Designing a minibinder against a bacterial TfoX N-terminal domain

An arginine stands out at this site on the bacterial TfoX N-terminal domain-containing protein, a positive charge amid hydrophobic and acidic side chains. The structures here, and every verdict on whether binding rises, falls or holds, are computed rather than measured.

Target: MFGGVGLYRGDLFFAIVARDVLYLKVDDETRGSFERIGSRPFRPYPDRPGSMQYYDVPLAVLEDADDLLRRARGAVAAAQRGGEKKSTRRRR

Starting binder, 88 residues: NEELIDMLILFRKFVKRKIEKDSEKINGLIVLLAFLVADQLKKEENEELKEFAKEFQKMFKNFEKNGISKKDAKELLKKIEEVIKIIQ

Computed backbone of the complex, before any changes:
């Protein structure tokens, strides 16, 4: 698929590890926090336009398990908001 | 259960790297993977896998607080290998 491994909590796809780089799911609520630390969006196909709403995790975060776990929980929440909103509104 | 197997293989890879380099650079990733594996294993019907879930939960909480020594990584690797053997 994109040459990486997807990470899940339950059924929620919230992270990607590709070429040894960790990417976390973001949405409008969390994107700014990642941009402020210089994180960039995942581009699964570099020769194509477009990117996924998954932002790379810099070394400073990877070295700090508390920060990483906090951001990972935020990524799970972002995945939940995206999935629940779409599923609920499309049913009727 | 392809997602769990893929996570375990990834987990094993980074734990082996921790043993080889003993760098703090990947500590957070190892803690995250231990958490996710524990979270998935606790939902298994297999009692042996549920016991591994409890072990991984204890380990990642300790690592989060105290870091990960080379000895810790070696013990973790052994447990990951045992789980992979059971699931295959």
């Amino acid at each position: 698929m994109f040459g990486g491994v997807g990470l899940y909590r339950g059924d929620l796809f919230f992270a990607i590890v590709a070429r040894d780089v960790l990417y976390l799911k973001v949405d409008d609520e969390t994107r700014g926090s990642f941009e402020r630390i210089g994180s960039r969006p995942f581009r699964p196909y570099p020769d194509r336009p477009g990117s996924m709403q998954y932002y790379d995790v810099p070394l400073a975060v990877l070295e700090d398990a508390d920060d990483l776990l906090r951001r990972a929980r935020g990524a799970v929440a972002a995945a939940q908001r995206g999935g629940e909103k779409k599923s609920t509104r499309r049913r009727r | 259960n392809e997602e769990l197997i893929d996570m375990l293989i990834l987990f094993r890879k980074f734990v082996k790297r921790k043993i080889e380099k003993d760098s703090e650079k990947i500590n957070g990733l190892i803690v995250l993977l231990a958490f996710l594996v524990a979270d998935q294993l606790k939902k298994e019907e297999n009692e042996e896998l549920k016991e591994f879930a409890k072990e991984f939960q204890k380990m990642f909480k300790n690592f989060e607080k105290n870091g990960i020594s080379k000895k810790d990584a070696k013990e973790l690797l052994k447990k990951i290998e045992e789980v992979i053997k059971i699931i295959q």

Binder helix 1 lies along the target's strands, helix 2 spans its strands and helices, and helix 3 reaches target D66 and L69. Replacements are always in the binder, and each variant is compared with the baseline, the best design so far.

1. What does E3R + E64H do? E3, in helix 1, rests on target Y8, while E64, in helix 3, touches target L69 and the like-charged D66. Prediction: Computed binding goes up, and both replacements enter the baseline. R3 adds a salt bridge to target D11, and H64 hydrogen-bonds to target D66. Better-matched charges probably help, though neither replacement is tested alone.

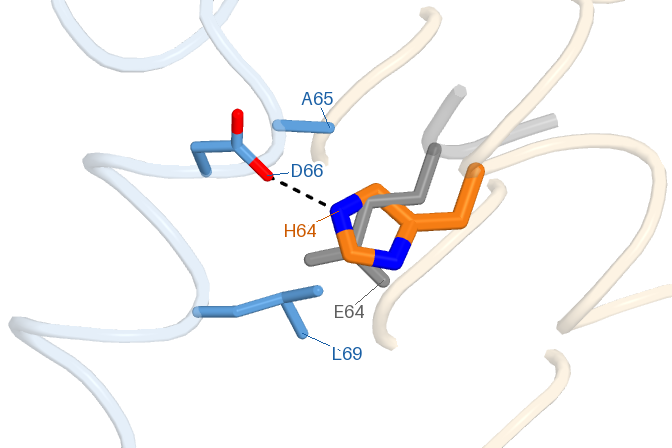
E64H with target A65, D66 and L69; close-ups show old side chains in gray, new ones in orange and target residues in blue. In every panel, a dashed line is a polar contact in that particular model; a bond that most other predictions lack is treated as absent in the text.

2. How does R3Q + R17N + K25G + L33E fare? The arginines pair with target D11 and D20; in helix 2, K25 touches target E63 and L33 meets target L7. Prediction: A large predicted loss. Both salt bridges vanish, and G25 and E33 only graze the target. Putting a charge beside a leucine may be especially costly.

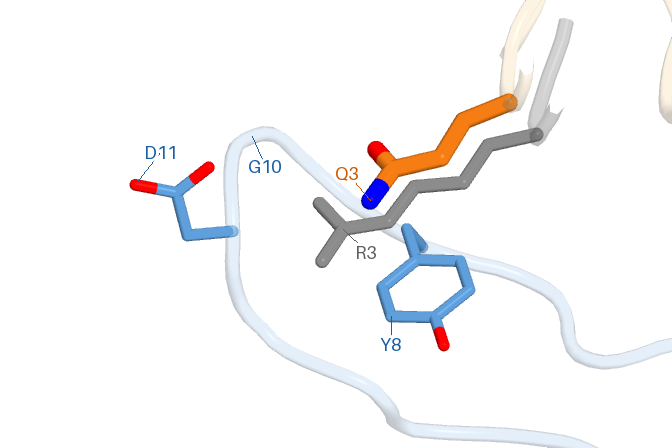
R3Q with target Y8, G10 and D11.

3. What about M7Y + L10F + L29T + D39E? M7 touches target L7, L10 covers target V5 and V17, L29 brushes target leucines, and D39 pairs with target R9. Prediction: The variant scores far below the baseline. Y7 and F10 keep those partners and E39 keeps the salt bridge, but the bridges to target D11 and D20 from binder R3 and K13 disappear. The bulkier rings may displace helix 1.

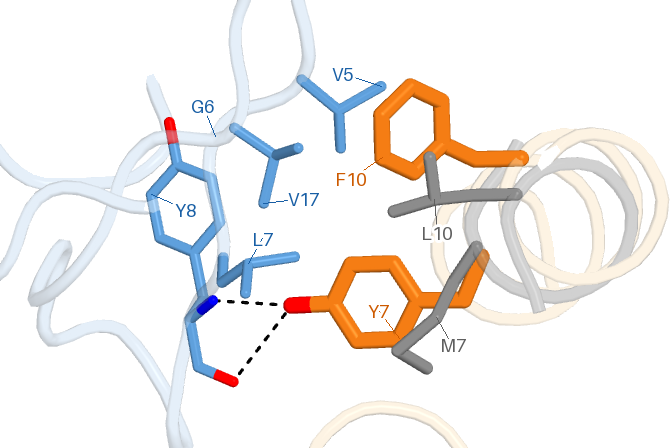
L10F and M7Y with target V5, G6, L7, Y8 and V17.

4. Where does R3N + F35A + K43H + F60Y lead? R3 pairs with target D11, while F35, K43 and F60 touch target R9, G10 (faintly) and L69, respectively. Prediction: Computed binding holds about level, so the baseline stands. N3 still rests on target Y8, but the other contacts lapse, suggesting they are dispensable here.

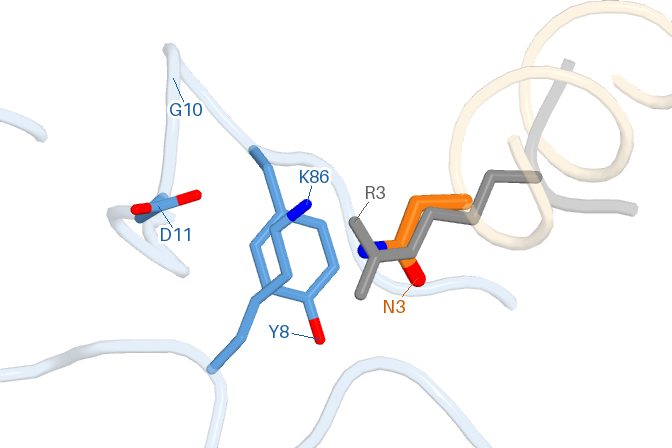
R3N with target Y8, G10, D11 and K86.

5. What follows from G28Y + L33W + D39W + H64F? G28, in helix 2, makes a backbone hydrogen bond with target L62; L33, D39 and H64 engage target L7, R9 and D66. Prediction: This is expected to hurt badly, and no reliable complex emerges. So many large rings plausibly overcrowd the interface.

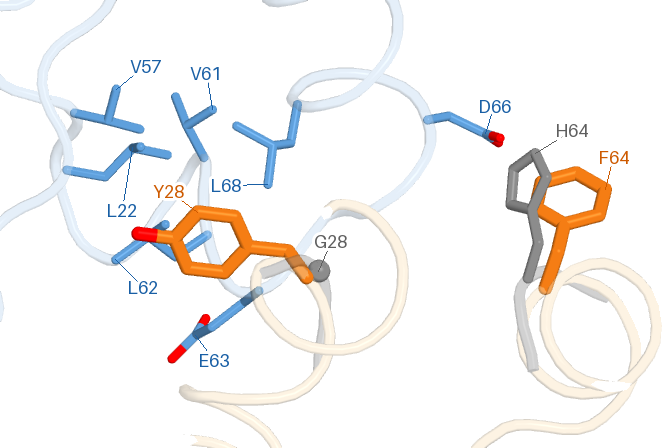
H64F and G28Y laid onto the earlier pose, with target L22, V57, V61, L62, E63, D66 and L68.

6. How about F14Y + E24K + G28S + L29M? Binder F14 lies against target V17 and D20, E24 grazes target E63, G28 bonds to target L62, and L29 skims target L22. Prediction: The set is predicted to improve binding and is carried forward whole. K24 settles against target E63, and S28 hydrogen-bonds to the backbone of target L62 while touching A65. Y14 and M29 make only light contact. Charge matching and a snug serine are plausible, unseparated causes.

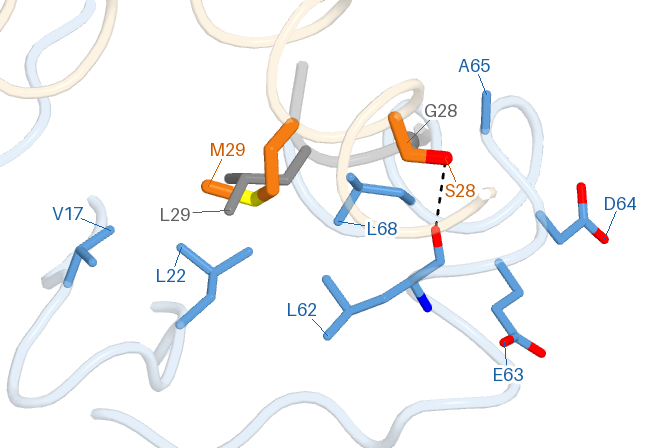
G28S and L29M with target V17, L22, L62, E63, D64, A65 and L68.

7. What happens with L32Q + Q40N? Both sit in helix 2, L32 against target L68 and L69, and Q40 hydrogen-bonded to the backbone of target Y8 and G10. Prediction: Computed binding goes down sharply. The binder docks differently, with Q32 bonding to the backbone of target Y8 and N40 disengaged. A polar amide probably suits the leucine patch poorly.

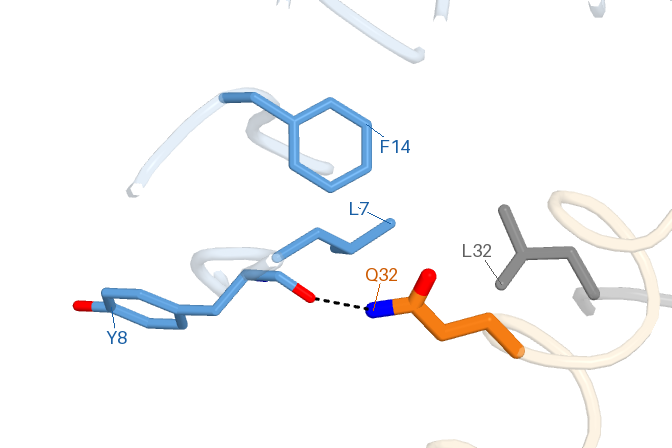
L32Q with target L7, Y8 and F14, the old binder laid onto the new pose.

8. And R3V + D6V + Q40N + F60I? R3 pairs with target D11, D6 grazes target V5, Q40 bonds to the target's backbone, and F60 touches target L69. Prediction: A steep predicted loss, without a dependable binding arrangement. Giving up several contacts together may be too much, but no single cause can be identified.

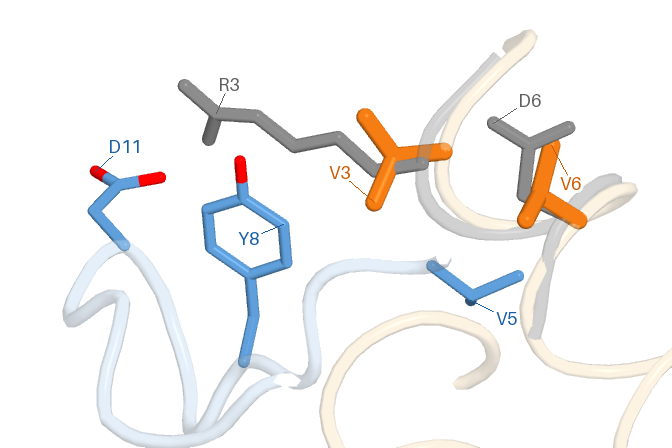
R3V and D6V laid onto the earlier pose, with target V5, Y8 and D11.

9. What comes of M7T + Q40R? M7 lies on target L7 and Y8, and Q40 bonds to the backbone of target Y8 and G10. Prediction: Computed binding is essentially unchanged, and the baseline stays. T7 makes only glancing contact and R40 none that lasts. A restored salt bridge between binder K13 and target D20 may compensate.

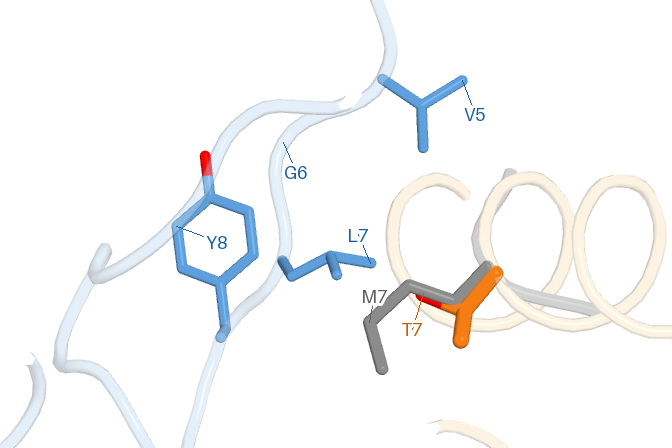
M7T with target V5, G6, L7 and Y8.

10. Which way does R3P + S28G + D39E + Q40F go? The original residues engage target D11, L62, R9 and the Y8 backbone, respectively. Prediction: It scores below the baseline. E39 retains the salt bridge and F40 rests on target Y8, but P3 cannot pair with target D11 and G28 loses the hydrogen bond. Binder L32 and L33 also leave their leucine partners, suggesting a looser helix 2.

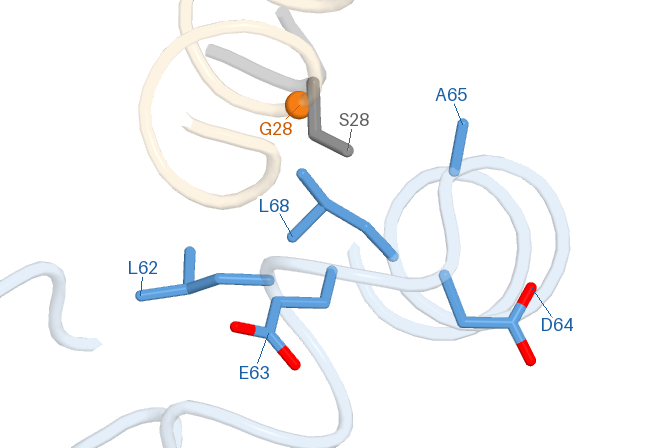
S28G with target L62, E63, D64, A65 and L68.

11. What should we expect of R3Y + Y14T + V31R + D39K? R3 and D39 pair with target D11 and R9, Y14 skims target V17, and V31 skims target L69. Prediction: These are predicted to impair binding severely. R31 gains a salt bridge to target D66, but K39 confronts target R9 with a like charge, and binder L32 and L33 lose their packing. Repulsion may help unseat the helix.

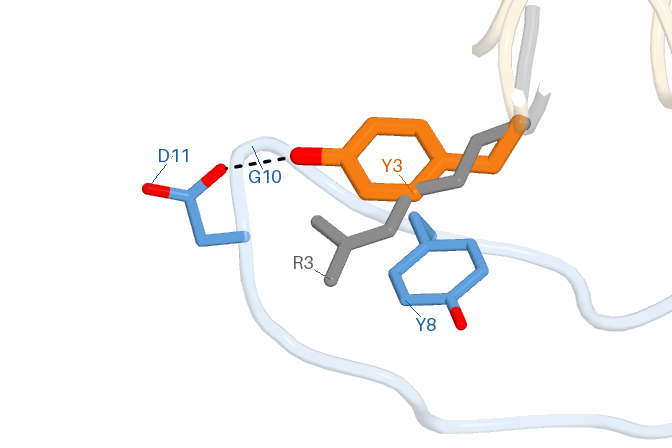
R3Y with target Y8, G10 and D11.

12. How does R3K + K13E + A53G + N62K turn out? R3 meets target Y8 and D11; K13 in helix 1, and A53 and N62 in helix 3, have no lasting target contact. Prediction: Computed binding falls a long way, with no trustworthy pose. Contacts cannot explain this, though E13 might repel target D20 and glycine might weaken helix 3.

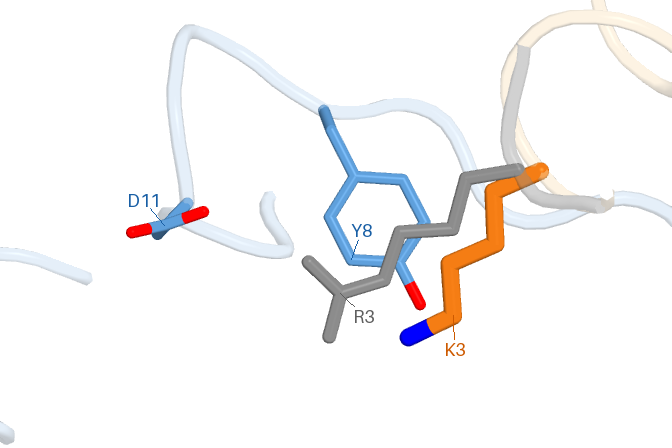
R3K laid onto the earlier pose, with target Y8 and D11.

13. What is the effect of F35E + I68M? F35, in helix 2, leans on target R9, whereas I68 sits in a loop without a steady target partner. Prediction: The pair is expected to hurt. Neither new residue holds on to the target, so E35 does not pair with the arginine. The contacts leave the cause unclear.

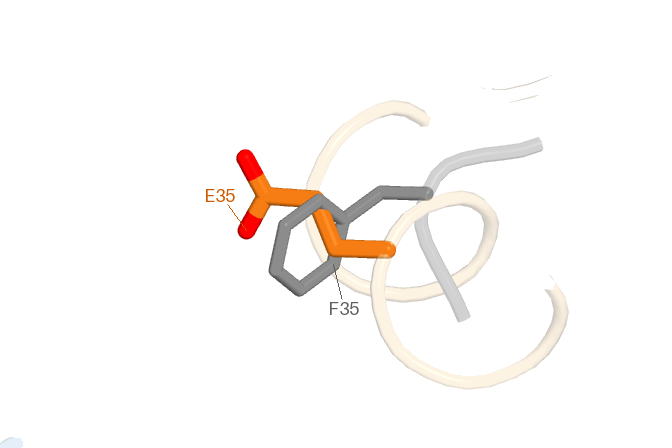
F35E, the old binder laid onto the new pose, with no target residue close enough to draw.

14. And what of R17A + F35E + Q40A + F52Y? R17 pairs with target D20, F35 touches target R9, Q40 bonds to the target's backbone, and F52 has no steady partner there. Prediction: Neither a predicted gain nor a loss, leaving the baseline in place. This time E35 forms a salt bridge with target R9, perhaps offsetting the contacts both alanines surrender. What glutamate does here apparently depends on its company.

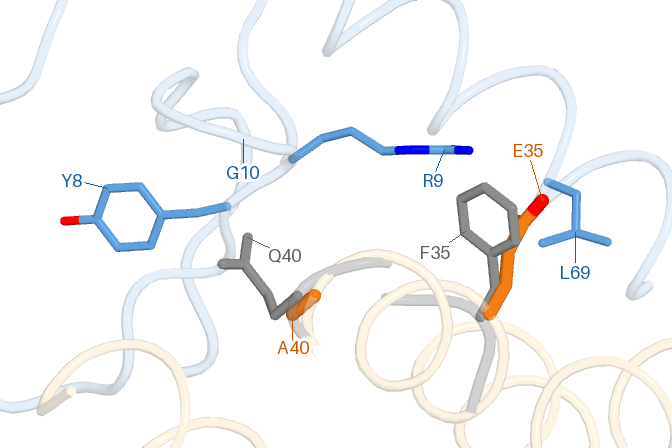
F35E and Q40A with target Y8, R9, G10 and L69.

15. Where does L10M + M29V + F35Y + Q40V land? L10 covers target V5 and V17, M29 brushes target L22, F35 meets target R9, and Q40 bonds to the target's backbone. Prediction: It scores well below the baseline. M10 keeps both valine contacts, but the other new residues disengage, and binder L32 leaves target L68. Valine, a poor helix former, may distort helix 2.

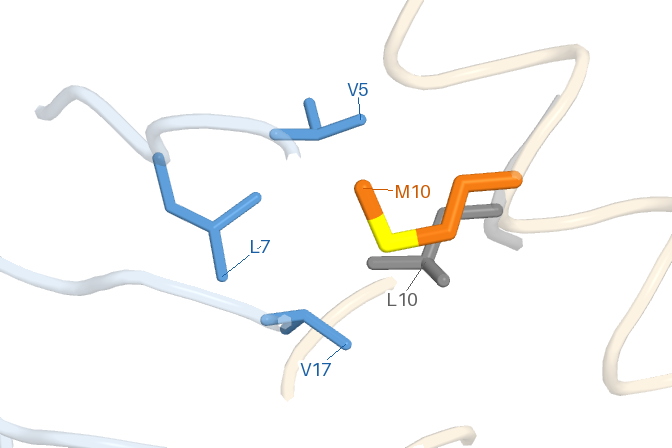
L10M with target V5, L7 and V17.

16. What does L32F + F60M bring? L32 sits against target L68 and L69, and F60 also touches target L69. Prediction: A large predicted loss. F32 reaches target L7, F14, L22, L68 and A72, yet binder positions 32, 60 and 64 all lose target L69. The ring may wedge the helices out of place, so wider contact need not mean better fit.

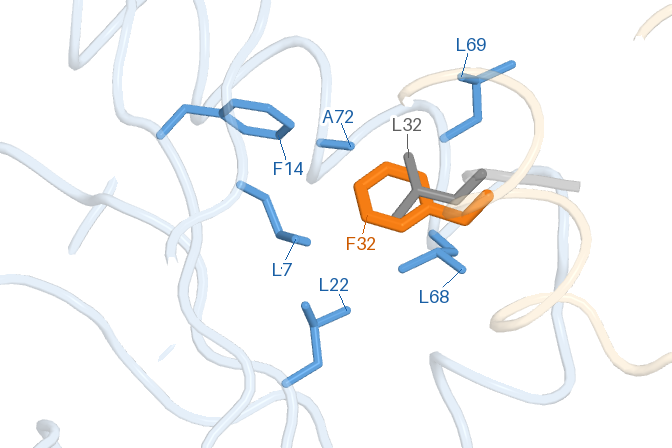
L32F with target L7, F14, L22, L68, L69 and A72.

17. How does D6T + R17Y + K25S + F35L compare? D6 grazes target V5, R17 pairs with target D20, K25 lies on target L59 and L62, and F35 touches target R9. Prediction: It scores about even, and the baseline is kept. Y17 hydrogen-bonds to target D20, which also regains binder K13, while S25 still touches target L62. These contacts may stand in for those lost.

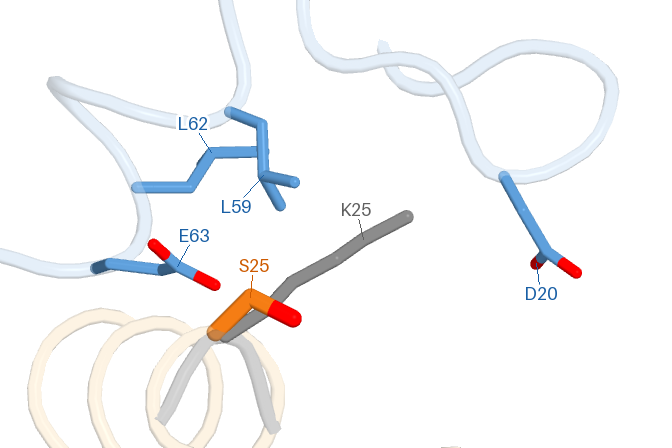
K25S with target D20, L59, L62 and E63.

18. What results from R3L + L32Q + D39A + F60W? R3 and D39 pair with target D11 and R9, while L32 and F60 share target L69. Prediction: Computed binding goes down heavily, and no credible complex forms. Removing both charges while making position 32 polar probably strips away too much support.

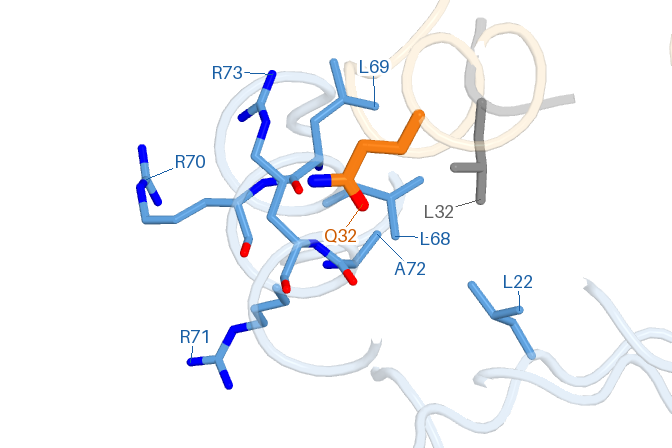
L32Q laid onto the earlier pose, with target L22, L68, L69, R70, R71, A72 and R73.

The best design overall is variant 6, carrying E3R + F14Y + E24K + G28S + L29M + E64H. It scores far above the starting binder, with a confidently predicted interface.

Final binder: NERLIDMLILFRKYVKRKIEKDSKKINSMIVLLAFLVADQLKKEENEELKEFAKEFQKMFKNFHKNGISKKDAKELLKKIEEVIKIIQ

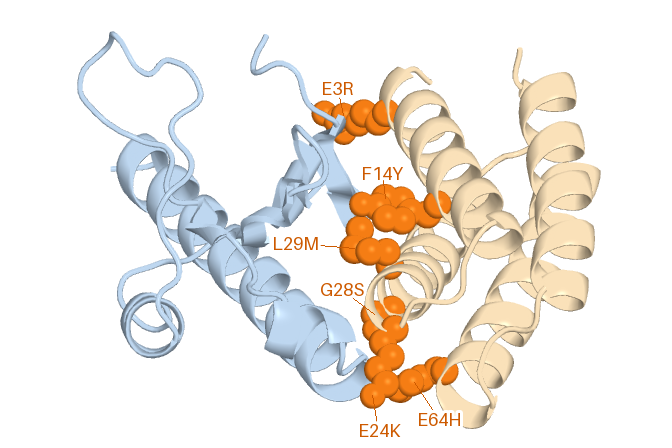
The final complex, target pale blue and binder pale orange, with side chains that differ from the start as orange spheres.

What does this target want? The predictions favor a leucine core: binder L32 against target L68 and L69, L33 and L36 against target L7, and L10 over target V5 and V17. Position 36 is untested, but every variant altering 10, 32 or 33 fares much worse, always alongside other replacements. They also favor aspartate at 39 facing target R9, and a small residue, such as serine, at 28 beside the backbone of target L62.

Around this core, the predictions favor positive or hydrogen-bonding side chains facing the target's acids: R3 at D11, R17 at D20, K24 at E63 and H64 at D66. Binder positions 3, 7, 17, 25, 35, 40 and 60 tolerate some replacements. The things to avoid, by these predictions, are like charges facing each other, polar residues in the core, and bulky rings at 10, 28, 32 or 33.